# Reading a minibinder's interface with a DUF952 protein

The starting design is an 82-residue helical minibinder that rests its second and third helices against a DUF952 domain-containing protein from Actinomycetes.

Target, possibly one domain of the full protein: MTIYHIAARSSWDAAVATGEYRVSTLEQSLDEVGFIHASFADQIAGTADRFYRPAAEAGVRLCVLVIDEDSVRAAGTEIREEAGNGQRFPHIYGPLATDCVTEVREAAFGADGAFRY

Starting design: QNEPVREELRRILIRMIRRIQRRLRARGGGNRLADAEDEDRLALAQYWLRKVEAGDYSLDATLSAIGPKDAEIVLRIYRANQ

Backbone model:
Amino acid sequence: MTIYHIAARSSWDAAVATGEYRVSTLEQSLDEVGFIHASFADQIAGTADRFYRPAAEAGVRLCVLVIDEDSVRAAGTEIREEAGNGQRFPHIYGPLATDCVTEVREAAFGADGAFRY
Amino acid sequence: QNEPVREELRRILIRMIRRIQRRLRARGGGNRLADAEDEDRLALAQYWLRKVEAGDYSLDATLSAIGPKDAEIVLRIYRANQ
């Protein structure tokens, strides 16, 4: 099953150099939060609108990490589905190995305000 | 408009900005990838500080931008002023 994570491009570039991605949100690390926030496909637009539009307005380049759940679990990292904002979201309880990311998509808010990836 | 909440958010964001600036200075250009990450974090923290100073912010979104310990302090102040 595929899950998604909205990232700063700078954070992904840094993760490639070490082999591990350890950011929960742009502002908060895995160590601070205890897990990496992720989304199902139908949750990405709402997550971007609520939490990532300010980053885009501040000039942060965004991308979407396309993540294979089975690869994450095979690497020994737990994924839990937990409640938030009236929905259930996937949370990655540990570092994300970069080889579990199957695709990195450039992402931005279009002129119409819609998040595209 | 909740002035005690706004003032606490302002303090938190200023501390965050100063911490990021200290990290950038300490590395002295010795890690370009880490600097790029911290430059993004700095831009975003400065963005939020401008919004908070202008009184033009969403509490929900701003709490997501600060650490969980600081968010808890802000929420306590918010509840005390309801």

Along binder helix 2, Leu33, Glu37 and Asp40 meet the target helix around Ser10 to Ala14, while binder Leu44, Tyr47 and Trp48 gather around target Pro54. From helix 3, binder Asp60 forms a salt bridge with target Arg50.

All structures and binding effects here are computed, not measured, and may be mistaken. Each mutant is built on and compared with the reference, the best design so far.

## L44N

Binder Leu44 lies against target Leu26, Glu27, Pro54 and Ala55. Is the asparagine version predicted to be a better binder than the reference?

Result: No, a far poorer one. No reliable pose emerges, probably because a short, polar amide cannot replace leucine on this largely nonpolar patch.

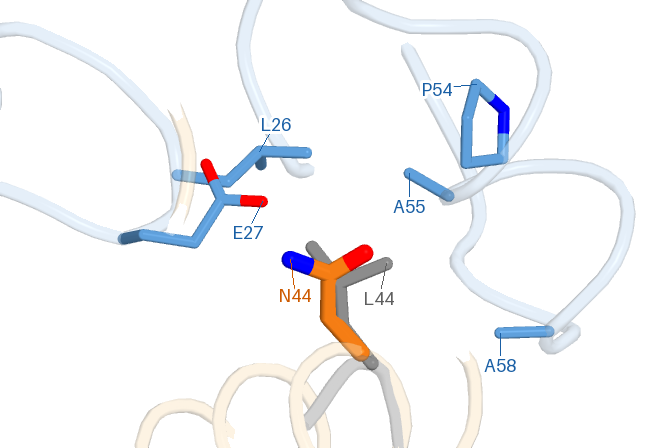
L44N beside target Leu26, Glu27, Pro54 and Ala55, with the old side chain gray, the new one orange and target residues blue. The close-ups each come from a single predicted structure, whose polar contacts are dashed; the text counts only contacts that most of the models share.

## E37M + A65D

Binder Glu37 touches target Ser10, Ser11 and Ala14 and hydrogen-bonds to Ser11; binder Ala65, in helix 3, touches target Glu27. Is predicted binding worse with methionine and aspartate in their places?

Result: No, about the same. The binder shifts, bringing Met37 to target Val23, Gln28 and Ser29 and Asp65 near the like charge of target Glu27. The salt bridge to target Arg50 breaks, but new packing may compensate.

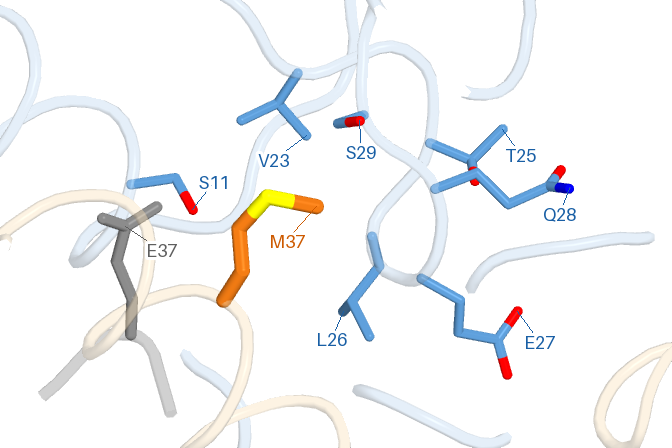
E37M with target Ser11, Val23, Gln28 and Ser29.

## E37R

Arginine reverses the charge of binder Glu37, the partner of target Ser11. Does the model hold the target more firmly?

Result: No, just as firmly. Arg37 reaches target Val23 and Gln28, hydrogen-bonds to the backbone of Leu26 and Glu27, and pairs with Glu32, apparently an even trade for the old contacts.

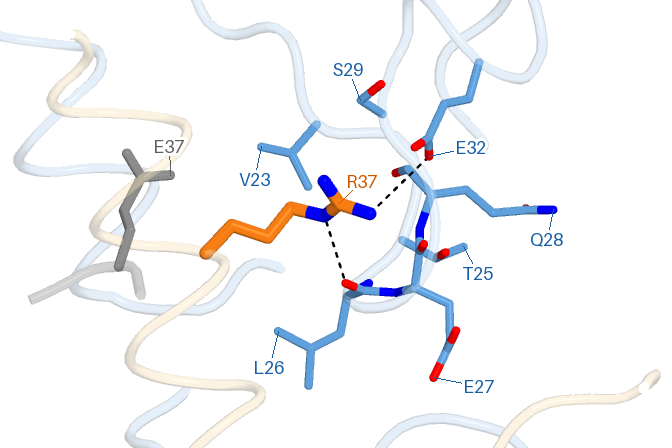
E37R with target Val23, Leu26, Glu27, Gln28 and Glu32.

## L44Q

Glutamine replaces binder Leu44, between target Leu26 and Pro54. Does this reduce predicted affinity?

Result: Yes, sharply. The binder cannot be placed with confidence. Glutamine is longer than asparagine yet also fails, which suggests that polarity is the shared problem.

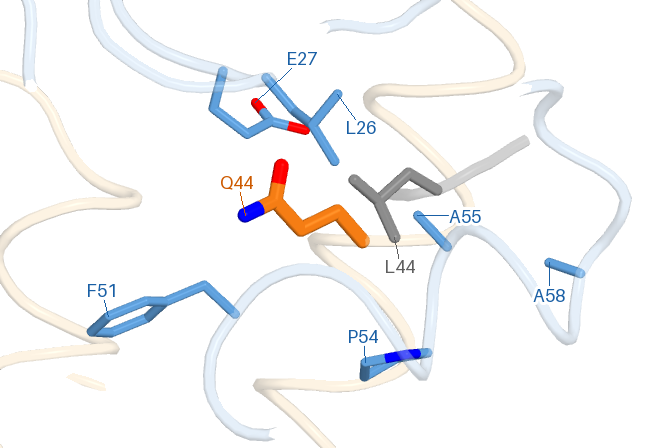
L44Q with target Leu26, Glu27, Pro54 and Ala55.

## N2W

Binder Asn2 sits in a loop with no lasting target contact. Would tryptophan help or hurt the modelled interaction?

Result: Neither, really. Trp2 also finds no steady partner, and a large hydrophobic ring presumably adds little unless it has a surface to cover.

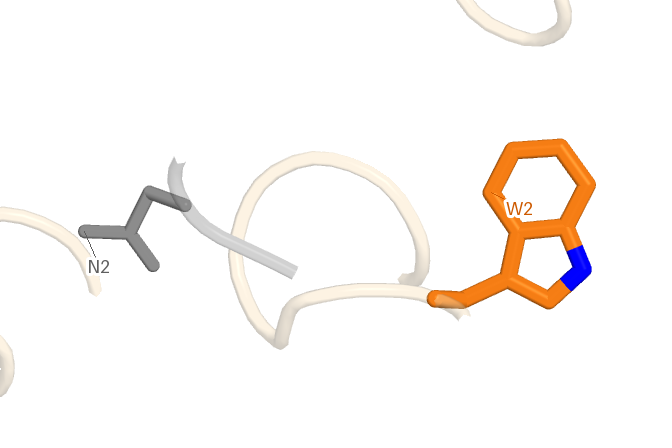
N2W, with no target residue near enough to draw.

## A61E

Binder Ala61, in helix 3, grazes target Arg50. Is the glutamate version predicted to be the better binder?

Result: Yes, and A61E joins the reference. Glu61 still only grazes Arg50, so the contacts do not explain the gain. Longer-range attraction between the opposite charges is one possibility.

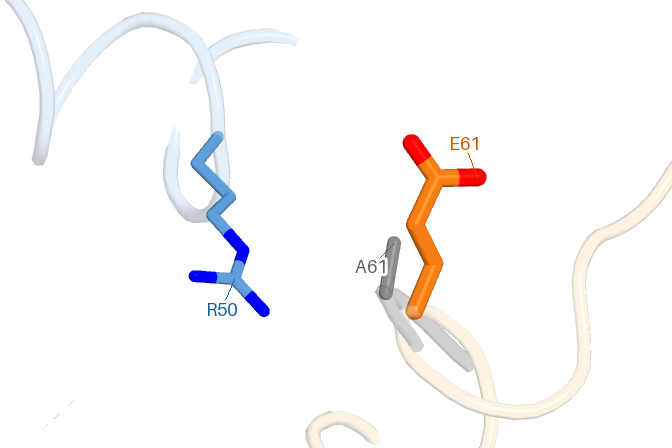
A61E beside target Arg50.

## Y57F

Binder Tyr57, a loop residue without a steady target partner, loses its hydroxyl. Is this mutant expected to bind worse?

Result: No, about the same. Phe57 likewise stays out of the interface, so the hydroxyl seems dispensable.

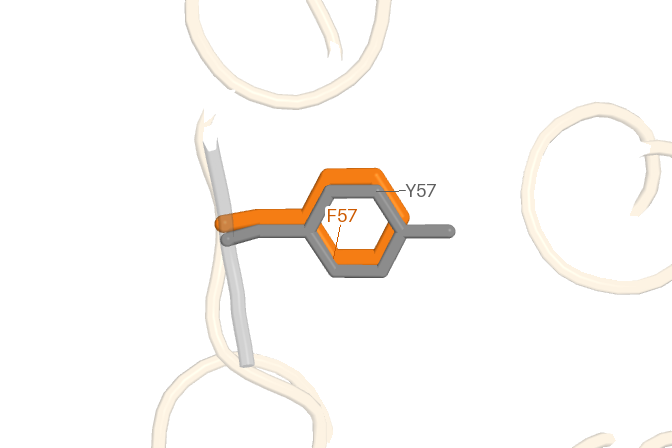
Y57F, with no target residue within drawing distance.

## E37L + I66L

Binder Glu37 hydrogen-bonds to target Ser11, and binder Ile66, in helix 3, makes a backbone hydrogen bond to target Gln28. With leucine at both positions, is the predicted hold firmer?

Result: No, less firm. In a shifted pose, Leu37 meets target Val23 and Ser29, while Leu66 has no lasting contact. Losing the Gln28 bond may matter, though this mutant cannot separate the substitutions.

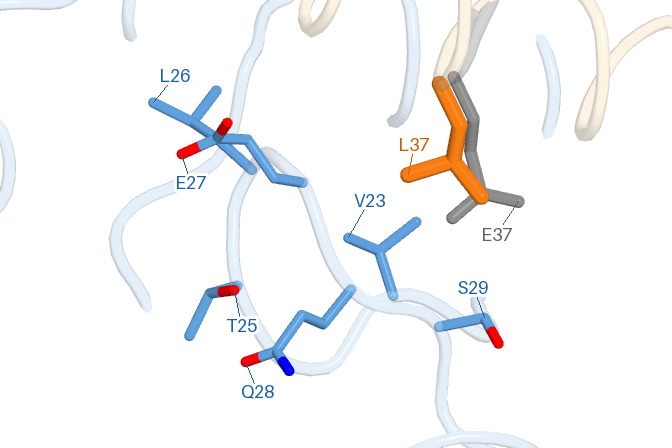
E37L with target Val23, Gln28 and Ser29.

## L33A + D40A

Binder Leu33 rests on target Asp13 and Ala14; binder Asp40 hydrogen-bonds to target Ser10 and touches Val60. Does trimming both to alanine reduce computed affinity?

Result: Yes, greatly. The alanines only skim the target, the pose moves, and binder Glu37 loses target Ser10 and Ser11. One or both original side chains probably keep this end of helix 2 aligned.

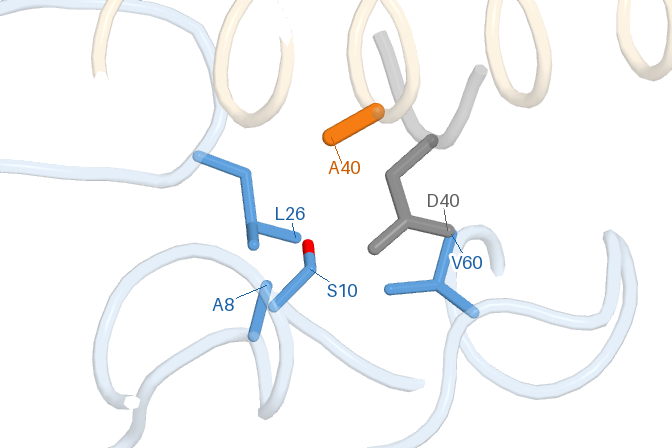
D40A with target Ala8, Ser10, Leu26 and Val60.

## A43Y

Binder Ala43, in helix 2, just brushes target Ala58. Would tyrosine help or hurt the predicted interaction?

Result: Hurt, badly. No dependable pose remains. A light contact need not mean spare room, and the ring may crowd the target or the binder's own helices.

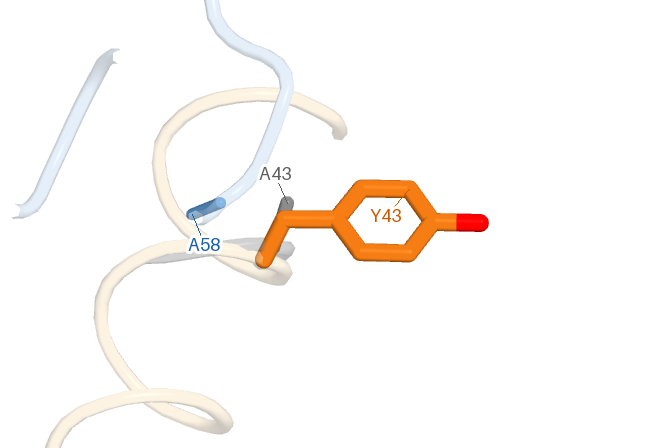
A43Y beside target Ala58.

## E37L

Leucine now replaces binder Glu37 alone, opposite target Ser10, Ser11 and Ala14. Is this version predicted to outdo the reference?

Result: No, they are on par. Leu37 keeps those neighbours without the Ser11 hydrogen bond, which therefore looks optional. The loss with E37L + I66L thus points to I66L, alone or in combination.

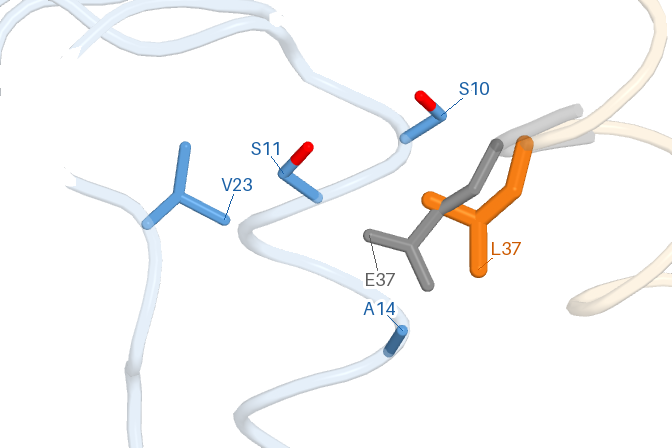
E37L with target Ser10, Ser11, Ala14 and Val23.

## E37I

Isoleucine takes the place of binder Glu37 against the same target helix. Is the modelled binding worse?

Result: Yes, far worse. Ile37 scarcely reaches target Ser11, the binder shifts, and its Ile66 loses the backbone bond to target Gln28. Unlike glutamate, methionine, arginine and leucine, isoleucine branches at the beta carbon, right beside the backbone, which may fit this helical position poorly.

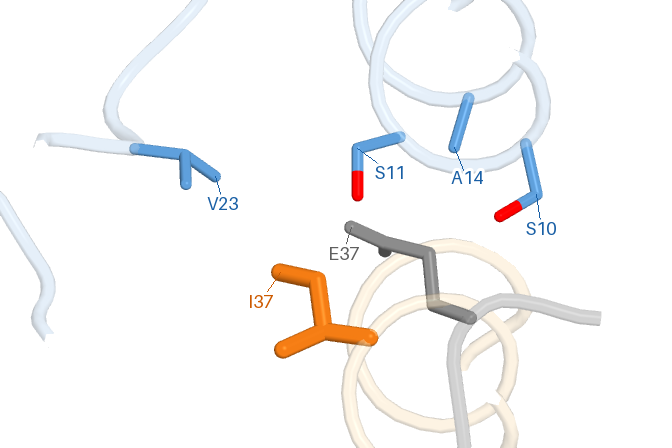
E37I with target Ser10, Ser11, Ala14 and Val23.

## D40M

Methionine replaces binder Asp40, which bonds to target Ser10 and lies against Val60. Is the target expected to be bound more firmly?

Result: No, much less firmly. The model finds no convincing placement. Together with L33A + D40A, this suggests that the site needs a short side chain able to accept the serine's hydrogen bond.

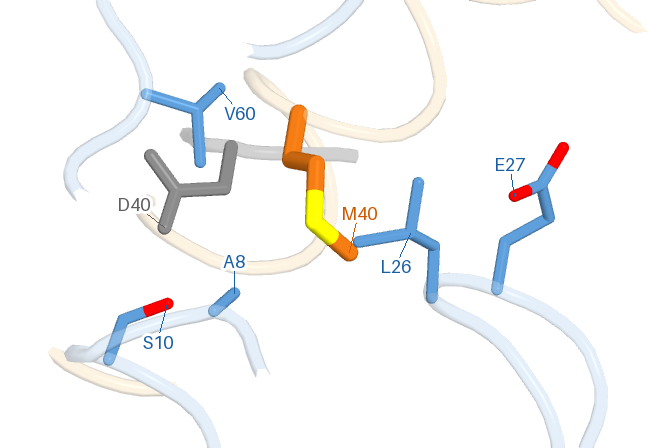
D40M with target Ala8, Ser10, Leu26 and Val60.

## L44W

Binder Leu44, nestled among target Leu26, Glu27, Pro54 and Ala55, becomes tryptophan. Does predicted affinity fall?

Result: Yes, steeply, and the pose becomes uncertain. Hydrophobicity alone seems insufficient: the amides are probably too polar for this site, and tryptophan too bulky.

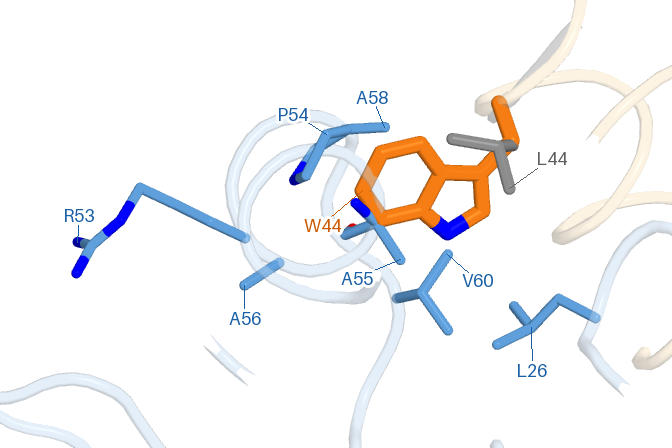
L44W with target Leu26, Pro54, Ala55, Ala58 and Val60.

## S64F

Binder Ser64, in helix 3, touches target Phe51. Would phenylalanine help or hurt the computed interaction?

Result: Help, and the reference now carries A61E + S64F. Phe64 contacts target Thr25, His37, Phe51 and Tyr52, probably filling an aromatic hollow that serine leaves open. Elsewhere, binder Trp48 gains a hydrogen bond to target Glu27, while binder Tyr47 loses its bond to target Glu57.

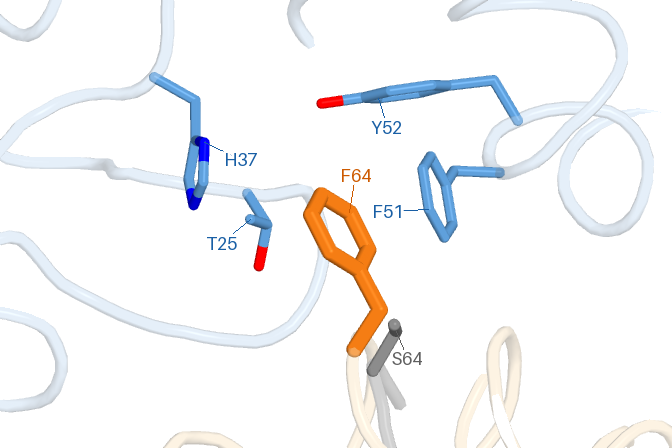
S64F with target Thr25, His37, Phe51 and Tyr52.

## R41Y + A43Y

In helix 2, binder Arg41 lightly touches target Ser11, Val23 and Leu26, and binder Ala43 brushes target Ala58. Does tyrosine at both positions make a better predicted binder?

Result: No, a far poorer one. Tyr41 hydrogen-bonds to target Ser11 and the Leu26 backbone, while Tyr43 hardly engages target Ala58. These contacts do not explain the drop. A43Y is the likelier cause, given its earlier showing, but R41Y is untested alone.

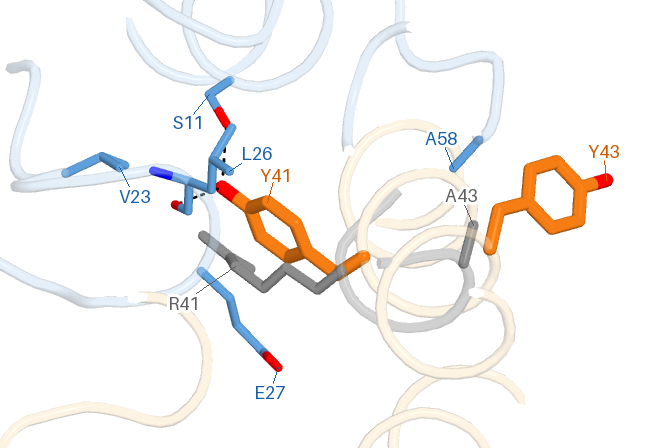
R41Y + A43Y with target Ser11, Leu26, Glu27 and Ala58.

## A65E

Binder Ala65 touches target Glu27 and makes a backbone hydrogen bond to Gln28. Is binding predicted to worsen with glutamate?

Result: No, it stays about the same. Glu65 keeps both interactions despite the neighbouring negative charge. Binder Arg41 gains contacts with target Leu26 and Glu27, which may offset any repulsion.

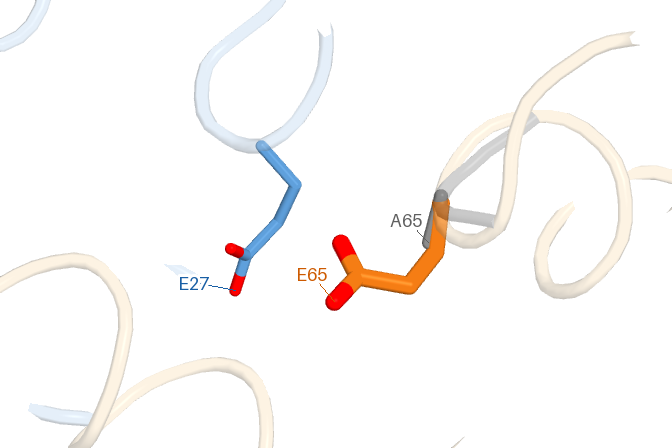
A65E beside target Glu27.

## L44D + E61I

Binder Leu44 now contacts target Leu26, Glu27, Pro54, Ala58 and Val60, while binder Glu61 skims target Arg50 and Phe51. Do aspartate and isoleucine, respectively, give a firmer modelled grip?

Result: No, a much weaker one, with no trustworthy pose. Burying a charge at position 44 is the likely cost, in line with the amide mutants, although E61I may contribute.

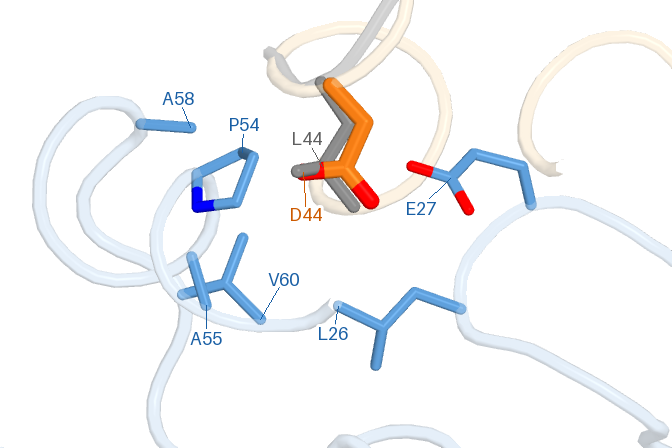
L44D with target Leu26, Glu27, Pro54, Ala58 and Val60.

## W48L + E61A

Binder Trp48 leans on target Pro54 and hydrogen-bonds to Glu27; binder Glu61 sits at the fringe of target Arg50 and Phe51. Does changing them to leucine and alanine reduce predicted affinity?

Result: No, it raises it, and this mutant becomes the reference. Leu48 keeps target Pro54 but gives up the hydrogen bond, Ala61 settles against target Phe51 and Pro54, and binder Met16 and Arg41 reach target Glu27. Smaller side chains may allow closer seating. Neither substitution earns the credit alone, and the earlier gain from A61E suggests that position 61 may depend on its surroundings.

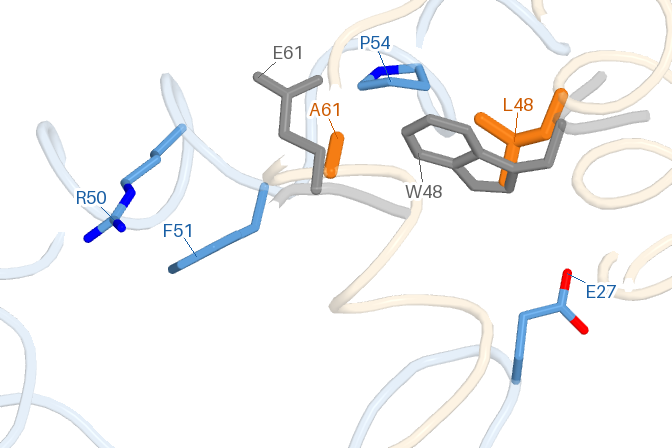
W48L + E61A with target Glu27, Arg50, Phe51 and Pro54.

## W48L + S64F and what the target asks of a binder

The best design overall: QNEPVREELRRILIRMIRRIQRRLRARGGGNRLADAEDEDRLALAQYLLRKVEAGDYSLDATLFAIGPKDAEIVLRIYRANQ

With position 61 back to alanine, it differs from the start by W48L + S64F. It is predicted to bind far better than the start, and its interface is modelled with confidence.

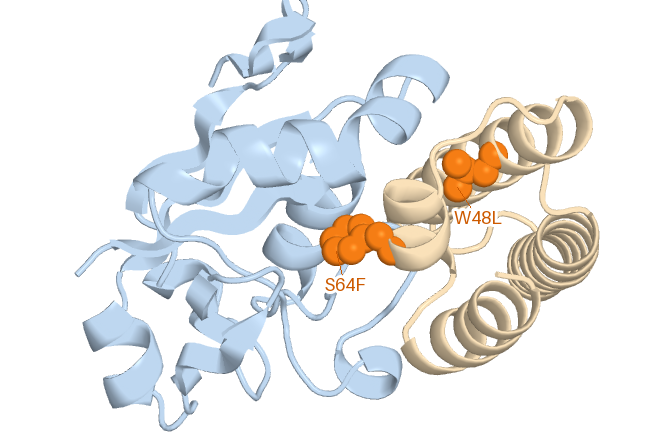
The whole final complex, target pale blue and binder pale orange, with the W48L + S64F side chains as orange spheres.

The predictions favor an interface carried by binder helices 2 and 3. Position 44 needs a medium-sized hydrophobic side chain between target Leu26 and Pro54, and nothing tried matches leucine. Position 40 favors aspartate, hydrogen-bonded to target Ser10. Position 64 favors an aromatic ring against target His37, Phe51 and Tyr52, and with that ring present, the compact pair of binder Leu48 and Ala61 suits the surface around target Pro54. Binder Leu33 and Ile66 seem worth keeping, though the evidence comes from paired substitutions, while position 37 accepts glutamate, arginine or leucine.

The same predictions argue against polar, charged or oversized residues at binder position 44, methionine at 40, tyrosine in place of the small Ala43, and beta-branched isoleucine at 37.